The target is a reverse transcriptase zinc-binding domain-containing protein from Solanaceae.

Target sequence: KSPVSPKYFVWNSGFLAQLFILPTKVIKIVEGLCGSYIWSGTNEITRKALLAWDRVCLPKAGGGLNIVNLKLWNKAAIAKHCWDLAHKKDKLWIRWIHTYYIKIQQMSTMPTPQQACWMVRKVIEAHGILEARQFMQTHNRSLIRQIYLHLLGDYSRVEWKTLMFNNAAKPKAKFIMWLMMHGKLMTSDRIANWKINVDTQCVMCRKAAETRDHLFGQCEFTQQVWTKMCNWMEKQFQGFTNWQQFSQWSVICAKGKTQHAQVFRMVYAEVAYHIWMERNRRIFEQKSRVWEQITKEIAYVVSVRVTPRNKLFVYSLYF

Starting minibinder: MSEEERRENEALAESVREELRMEAVLFHREFYGDLEDEDESARILASLLDEVDEDIRFLRELQNR

Predicted complex (target, then binder):
């Protein structure tokens, strides 16, 4: 009989049960994907893993789960744990977390305890979701679903999702753009909160701290790239004061079915990707390219990947 | 850097890796999950997961400087 640590006790007593409110067969598919994804450390993805994922997200024809976004469901489950923790429900794992990590602090203002395991950190960090509106525990089942529906509505209404549709850019470029727009890329300002000594100065211009906003839009290096690419697309690039303005501009330029809009979607994704790759190259390989070379590479990639419908249009543009 | 700080930084890096790999899976499902060419769909997902792991490798390298 081994001794039980506080974090091991939390995982065994009831925490995992809250994450698996989904039907048993869905839970088994999620566990397979999460196990392959979280524990394996391998980048190899089989056809079986993709088919299992599709089953998890299947719409309920004739009354199924109708859970179309498992990531948001998982966030809702974690936020429900945060709600229980804040309301000091009488459960052993709640008492342990209060005893060891929260103590006398306020959950709304406490820093994330870096020594806690991943799941405890995620639960404490979820307080932001609960601050967006007041949730009430009513009868049965409804709190996780209530949070899920809130997240689903909020998440699905991002206007910049237009950039993703009918976009022939490289999948990696669209993914990097997706992470950029969500603020999930690990820029140096975000890394600075870690227990490492990191230089937060932008490696592209060396004149400001690296933030998402600076790196992708306000940096003079990046502005030269945007200006060249926009001129190629017969558009004018103008600076922005905040990310919302930059995002709104991108949506306006990407809107509709015109050839200009479709090419803009590709270029936007490829600029985001090439800026991120150049930033990484400068930090980790100590090699750099001038902004003109980056724009030539972007134009080449766009010209190669553009759909047949837009090929003559792209080839007519003056670079 | 103490051994405890090293352990905490590795836990943070792994936490970020787990989150970003889940983002890649969900992104792939939404935009590439219905491709007729199932082998190409699988190759795309593998490439997204490789991108995440490369970013995490860079993050871990910062810890060693």
């Amino acid at each position: 009989k081994s001794p039980v640590s506080p974090k091991y006790f939390v995982w065994n007593s009831g925490f995992l049960a809250q994450l698996f409110i989904l039907p048993t067969k869905v839970i088994k598919i999620v566990e397979g994907l999460c196990g392959s994804y979280i524990w394996s450390g391998t980048n190899e993805i089989t056809r079986k893993a993709l088919l299992a994922w599709d089953r998890v997200c299947l719409p309920k024809a004739g009354g199924g789960l109708n859970i179309v976004n498992l990531k948001l469901w998982n966030k809702a489950a974690i936020a429900k744990h945060c709600w229980d923790l804040a309301h000091k429900k009488d459960k052993l794992w709640i008492r342990w977390i209060h005893t060891y990590y929260i103590k006398i602090q306020q959950m709304s203002t406490m820093p994330t305890p870096q020594q806690a395991c991943w799941m405890v950190r995620k639960v404490i960090e979820a307080h932001g979701i609960l601050e967006a509106r007041q949730f009430m525990q009513t009868h049965n089942r409804s709190l996780i679903r209530q949070i899920y529906l809130h997240l689903l509505g909020d998440y699905s209404r991002v206007e910049w999702k237009t950039l993703m549709f009918n976009n022939a850019a490289k999948p990696k470029a669209k993914f990097i753009m997706w992470l950029m727009m969500h603020g999930k890329l690990m820029t140096s300002d975000r890394i600075a909160n870690w227990k490492i000594n990191v230089d937060t100065q932008c490696v592209m211009c060396r004149k400001a701290a690296e933030t998402r906003d600076h790196l992708f839009g306000q940096c003079e290096f990046t502005q030269q790239v945007w200006t060249k690419m926009c001129n190629w697309m017969e558009k004018q690039f103008q600076g922005f004061t905040n990310w919302q303005q930059f995002s709104q501009w991108s949506v306006i330029c990407a809107k509709g079915k015109t050839q200009h809009a479709q090419v803009f979607r590709m270029v936007y994704a490829e600029v985001a990707y090439h800026i991120w790759m150049e930033r990484n190259r400068r930090i980790f390989e100590q090699k750099s390219r001038v902004w003109e070379q980056i724009t030539k590479e972007i134009a080449y990639v766009v010209s190669v990947r553009v759909t047949p419908r837009n090929k003559l249009f792209v080839y007519s543009l003056y670079f | 850097m103490s051994e405890e700080e090293r352990r905490e930084n590795e836990a943070l890096a792994e936490s970020v890796r787990e989150e970003l790999r889940m983002e890649a899976v969900l992104f792939h499902r939404e935009f590439y999950g219905d491709l007729e060419d199932e082998d190409e769909s699988a190759r795309i997902l593998a490439s997204l997961l490789d991108e995440v792991d490369e970013d995490i490798r860079f993050l871990r390298e910062l810890q060693n400087r």

All structures and binding outcomes here are computed predictions, not measurements.

## Trial 1

Engineered into the starting design, Leu12→Val, Glu18→Phe and Leu59→Glu are predicted to loosen binding greatly. Val12 still touches target Trp194, and Phe18 finds a new partner in target Trp53. Glu59 keeps target Ile191 and forms a salt bridge with Arg279, but loses Trp194. The binder moves, and its Asn9 lets go of target Lys195. Burying a charge on a hydrophobic patch may be the cost, though no substitution is tested alone. The starting design remains the current lead.

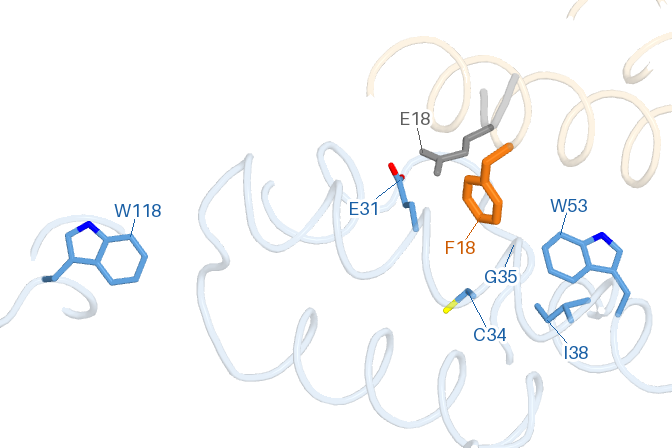
Glu18→Phe near target Trp53 and Ile38, with the old side chain gray, the new one orange and target residues blue. Dashes in these pictures mark polar contacts in a single prediction; the text follows the consensus of the predictions, so the two can differ.

## Trial 2

In the Glu30→Ile, Asp55→Tyr variant, the predicted bond with the target is far weaker than in the current lead. Glu30 forms a salt bridge with target Lys161, and Asp55 hydrogen-bonds to target Trp276. Both carboxylates give way to bulkier, uncharged groups, but the variant cannot be placed reliably, so the cause is unclear. Neither substitution is kept.

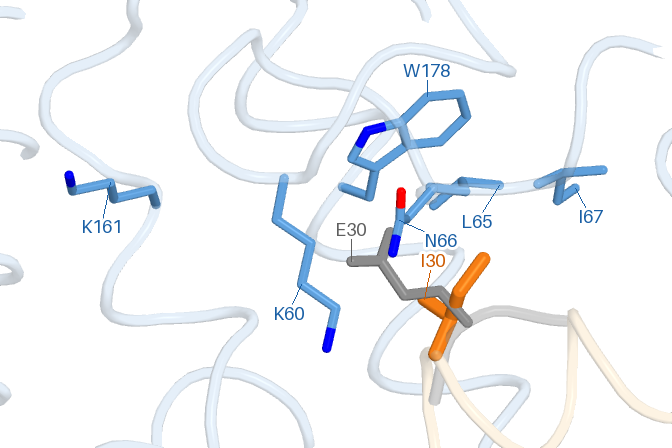
Glu30→Ile with target Lys161 and Trp178.

## Trial 3

Applied to the current lead, Glu19→Lys, Leu62→Glu and Gln63→Met are predicted to disfavor binding strongly. The new binding mode is uncertain. In the lead, Glu19 pairs with target Lys184, Leu62 rests against target Phe284, and Gln63 touches target Ile196. Lys19 would face a like charge and Glu62 would bring a charge to an aromatic surface, so either could be harmful. The set is dropped.

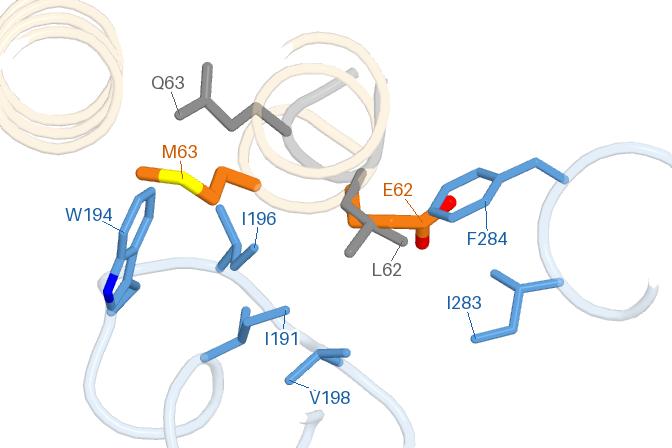
Leu62→Glu and Gln63→Met, overlaid on the lead's pose, near target Ile196 and Phe284.

## Trial 4

Ala11→Val, Leu26→Trp and Glu51→Gln are expected to make the design bind far worse. No dependable complex emerges. Of the original residues, only Glu51 engages the target consistently, pairing with Lys172 and touching Ile176. Glutamine keeps the shape but removes the charge, although the added bulk at binder positions 11 and 26 could also be responsible. The lead is unchanged.

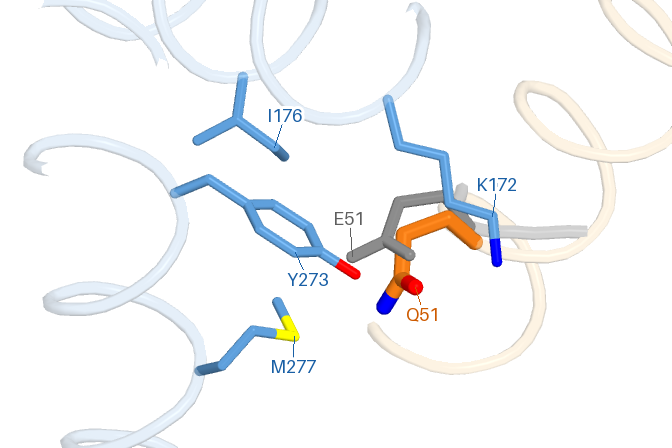
Glu51→Gln, overlaid on the lead's pose, beside target Lys172 and Ile176.

## Trial 5

When introduced into the current lead, Glu18→Trp, Phe27→Met and Tyr32→Ile severely impair predicted binding. The variant's position is unresolved. Glu18 has no regular partner, but Phe27 nestles among target Lys174, Phe175 and Trp178, while Tyr32 covers target Pro171 and hydrogen-bonds to Lys174. Removing both rings plausibly takes away the flat surfaces that fit this target helix. All three substitutions are discarded.

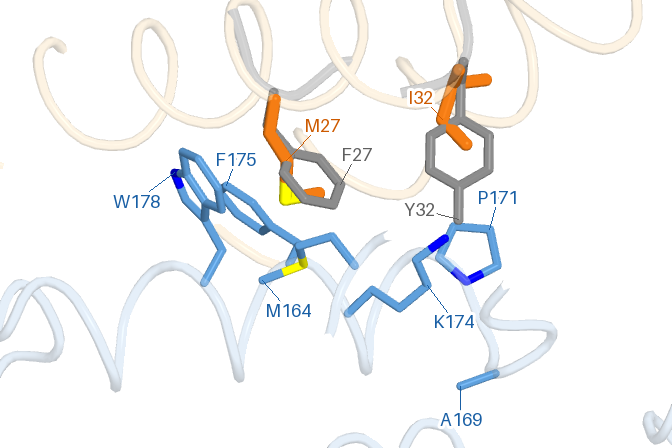
Phe27→Met and Tyr32→Ile, overlaid on the lead's pose, with target Pro171, Lys174, Phe175 and Trp178.

## Trial 6

Built into the current lead, Tyr32→Met and Val52→Ile loosen modelled binding sharply. Again there is no trustworthy placement. Methionine cannot reproduce the tyrosine hydroxyl's bond to target Lys174, and isoleucine adds a carbon where Val52 already meets target Phe175. A second setback involving Tyr32 suggests that it matters, though crowding at position 52 is also possible. The lead stands.

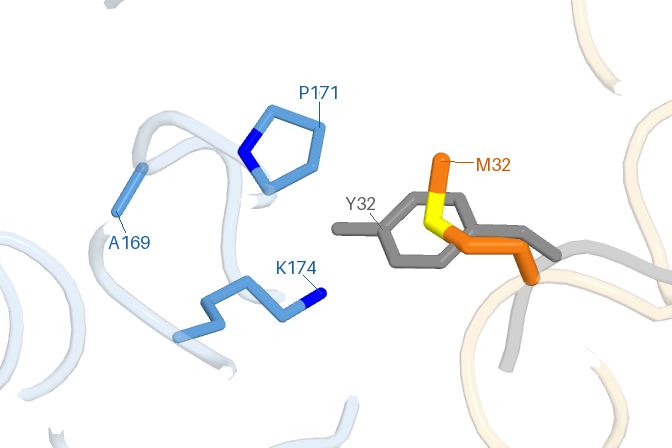
Tyr32→Met, overlaid on the lead's pose, near target Ala169, Pro171 and Lys174.

## Trial 7

In the Glu14→Ala, Arg21→Lys variant, predicted binding is much weaker than in the current lead, and the pair is dropped. Neither original residue, both on the binder's first helix, touches the target consistently, and the variant has no reliable docking position. The contacts do not explain this result, which is a reason to read the other large losses cautiously.

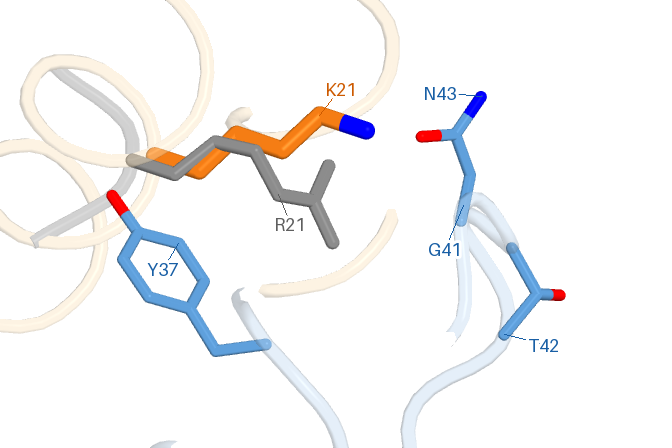
Arg21→Lys, overlaid on the lead's pose, near target Tyr37, Thr42 and Asn43.

## Trial 8

Applied together, Phe27→Leu and Glu30→Ile heavily disfavor predicted binding. The arrangement of the complex is uncertain. Leucine is hydrophobic but lacks the ring that Phe27 presents to target Phe175 and Trp178, and Ile30 cannot pair with target Lys161. Both positions have figured in earlier losses, always with other substitutions, so their effects cannot be separated. Neither change is retained.

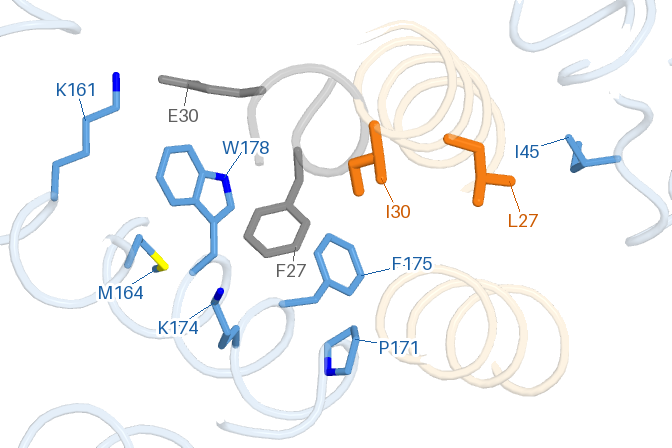
Phe27→Leu and Glu30→Ile, overlaid on the lead's pose, with target Lys161, Phe175 and Trp178.

## Trial 9

Phe58→Asn and Glu61→Arg are predicted to make the design bind the target better. On the second helix, Phe58 touches target Asn280 and Phe284, whereas the smaller Asn58 keeps only Phe284. Arg61 settles against that same ring, which Glu61 only grazes. Binder Asp55 adds close contact with target Trp276, while binder Phe31 loses target Lys161. Less bulk at 58 may let the helix seat better, or arginine may suit the aromatic surface. Both substitutions enter the current lead.

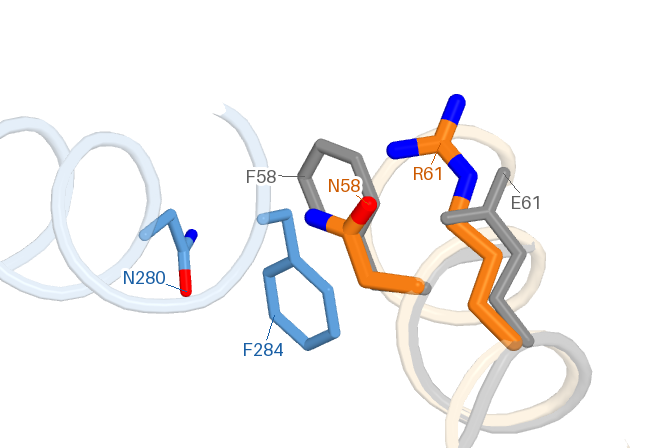
Phe58→Asn and Glu61→Arg with target Asn280 and Phe284.

## Trial 10

When introduced into the new lead, Val16→Thr and Tyr32→Trp greatly impair computed binding. No credible bound arrangement results. Threonine puts a hydroxyl where Val16 meets hydrophobic target Met186 and Trp194. Tryptophan keeps an aromatic ring at 32 but is larger and lacks the hydroxyl for target Lys174. That fits a need for tyrosine specifically, without isolating it. The pair is not kept.

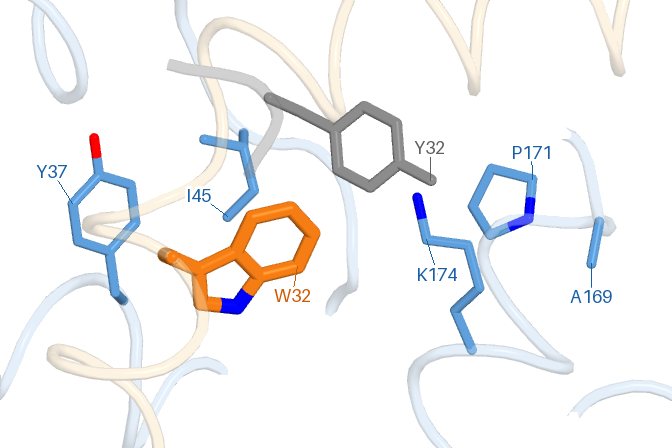
Tyr32→Trp, overlaid on the lead's pose, near target Pro171 and Lys174.

## Trial 11

Engineered into the current lead, Glu8→Arg, Ala46→Val and Leu48→Phe are expected to loosen binding drastically. The variant cannot be positioned with confidence. Arg8 reverses a charge that pairs with target Lys195, and Phe48 may be too large for the space Leu48 fills among target Pro171, Lys172 and Phe175. Ala46 has no lasting target contact to lose. The lead stays as it is.

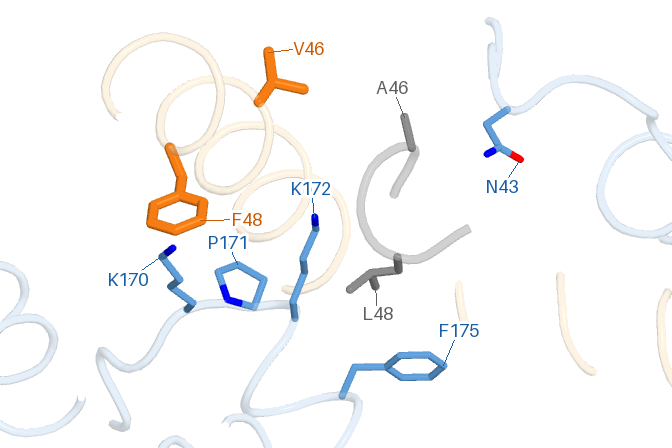
Leu48→Phe and Ala46→Val, overlaid on the lead's pose, near target Pro171, Lys172 and Phe175.

## Trial 12

In the Arg29→Leu, Glu30→Arg variant, the modelled bond with the target is about as strong as in the current lead. The binder repositions, and Leu29 reaches target Tyr148, where the lead's Arg29 has no stable partner. Arg30 trades the salt bridge with target Lys161 for a nearby like charge. The new contact may compensate, but the bridge appears dispensable, so its loss alone is a poor explanation for the Ile30 results. Neither substitution is adopted.

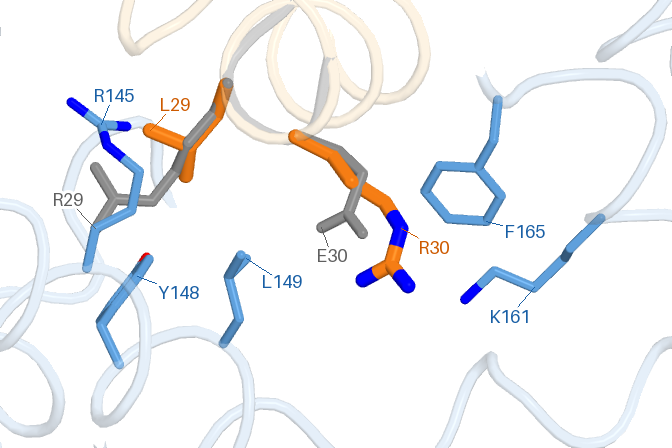
Glu30→Arg and Arg29→Leu near target Lys161 and Tyr148, with the old binder overlaid on the new pose.

## Trial 13

Applied to the current lead, Arg21→Thr, Ile44→Phe and Leu45→Tyr disfavor predicted binding. Position 21 stays clear of the target, Phe44 keeps Ile44's contact with target Pro171, and Tyr45 gains target Leu50 and Leu51. The binder is displaced, however, and loses the links from its Val16, Glu51 and Asp55 to target Met186, Lys172 and Trp276, respectively. The larger rings may win peripheral contacts at the expense of the central fit. The set is dropped.

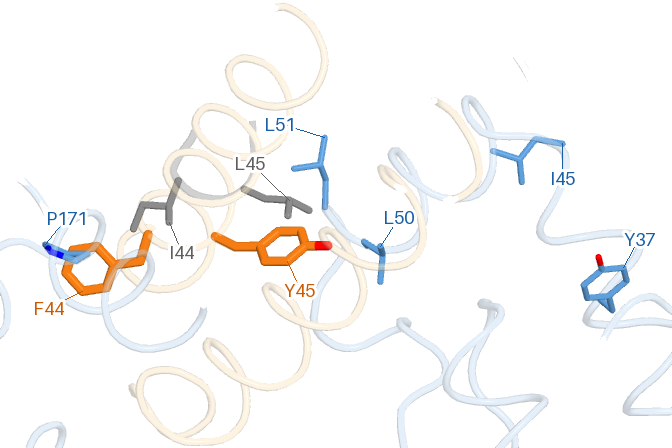
Leu45→Tyr and Ile44→Phe with target Leu50, Leu51 and Pro171.

## Trial 14

Phe31→Tyr, Asp55→Glu and Arg61→Val make the design a better predicted binder. Tyr31 keeps target Met164 and Trp178 but gives up Phe165. Glu55, a carbon longer than aspartate, retains the hydrogen bond to target Trp276 and adds another to Asn280. Val61 still touches target Phe284, so that contact needs no positive charge.

As the binder resettles, its Phe27 gains target Met164, Leu59 exchanges target Ile191 for Met186, and Leu62 takes up Ile191. The Val16 contact with target Met186 and the Glu51 bridge to target Lys172 lapse. Glu55's reach is a plausible contributor, but the gain belongs to the set, which becomes the current lead.

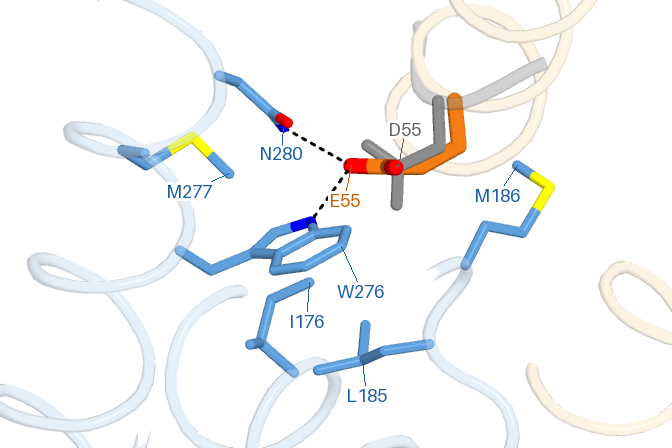
Asp55→Glu with target Trp276, Met277 and Asn280.

## Trial 15

When introduced into the current lead, Glu55→Met, Asn58→Gln and Gln63→Met have little effect on predicted binding. Met55 gives up the hydrogen bonds to target Trp276 and Asn280 and leans on target Leu179 instead. Gln58 and Met63 preserve the contacts with target Phe284 and Ile196, and binder Glu51 regains its bridge to target Lys172. Hydrophobic contact and the restored bridge may offset the lost bonds. Met63's tolerance here also points to Lys19 or Glu62 as the likelier problem in trial 3. The lead is retained.

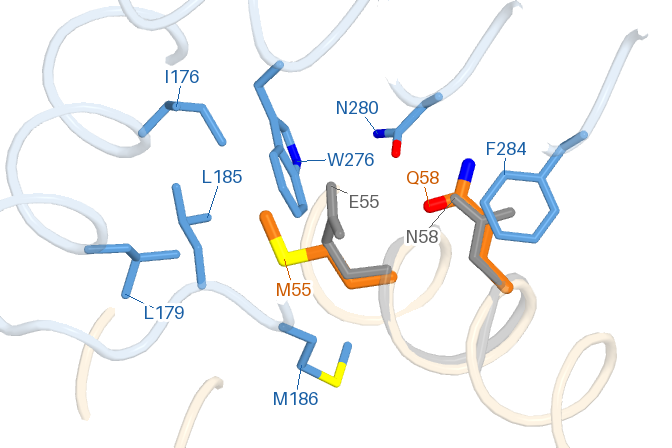
Glu55→Met and Asn58→Gln near target Leu179, Trp276, Asn280 and Phe284.

## Trial 16

Built into the current lead, Val16→Trp, Ser47→Glu and Gln63→Tyr roughly preserve predicted binding. Trp16 leaves target Trp194 for Lys184, Met186 and Arg190. Glu47 lies against target Lys172, which serine only brushes, and Tyr63 keeps target Ile196. Binder Glu5 and Asn9 engage target Lys195, but Leu48 loses target Lys172 and Arg65 loses its hydrogen bond to the backbone of target Ile283. Gains and losses seem to cancel, and the substitutions are not carried forward.

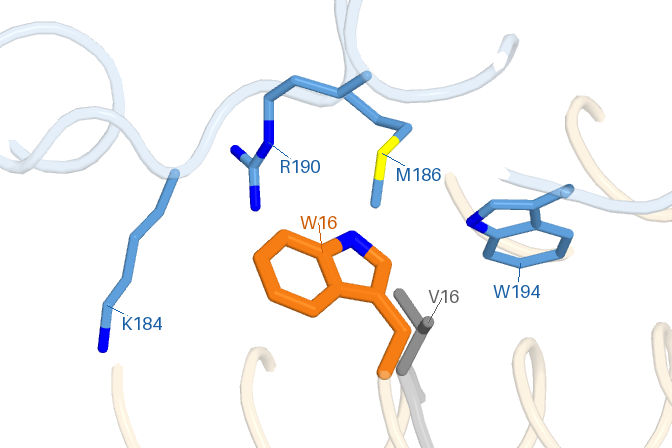
Val16→Trp with target Lys184, Met186, Arg190 and Trp194.

## Design and interface

The best design is the lead from trial 14, carrying Phe31→Tyr, Asp55→Glu, Phe58→Asn and Glu61→Val relative to the start. It is predicted to bind far better than the starting design, and its interface is modelled with confidence.

Final sequence: MSEEERRENEALAESVREELRMEAVLFHREYYGDLEDEDESARILASLLDEVDEEIRNLRVLQNR

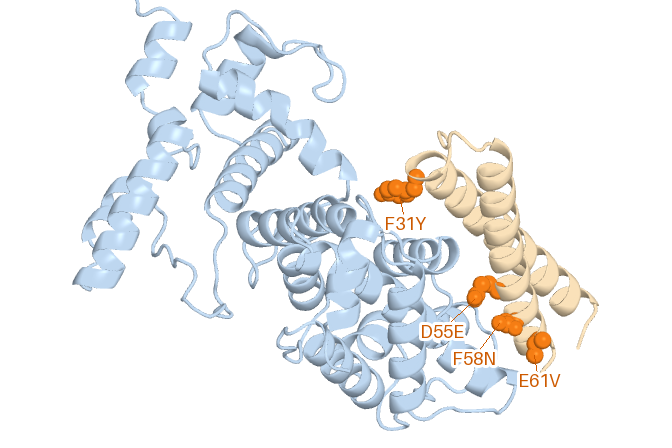
The final complex, with the target pale blue, the binder pale orange and side chains that differ from the start as orange spheres.

The predictions favor a close hydrophobic fit along the target helix spanning Pro171 to Leu179. The binder supplies aromatic rings at 27, 31 and 32, and aliphatic side chains at 20, 24, 44, 48 and 52. Every variant that replaces Phe27 or Tyr32 fares much worse, although always with other substitutions present. Binder Leu12, Val16, Leu59 and Leu62 cover a second hydrophobic patch around target Met186, Ile191 and Trp194, while Asn58, Val61 and Leu62 surround target Phe284.

Among polar contacts, the favored design keeps Glu19 and Glu23 paired with target Lys184, and Glu55 reaching target Trp276 and Asn280. Methionine is tolerated at 55, and positions 16 and 63 accept larger hydrophobic residues. The salt bridges from binder positions 30 and 51 appear optional.

The predictions argue, tentatively because the substitutions come in groups, against charges at binder positions 59 and 62, positive residues at 8 and 19, isoleucine at 30, and added aromatic bulk at 44, 45, 48 and 55. They favor keeping both helices seated on the central site over reaching for extra contacts at its edge.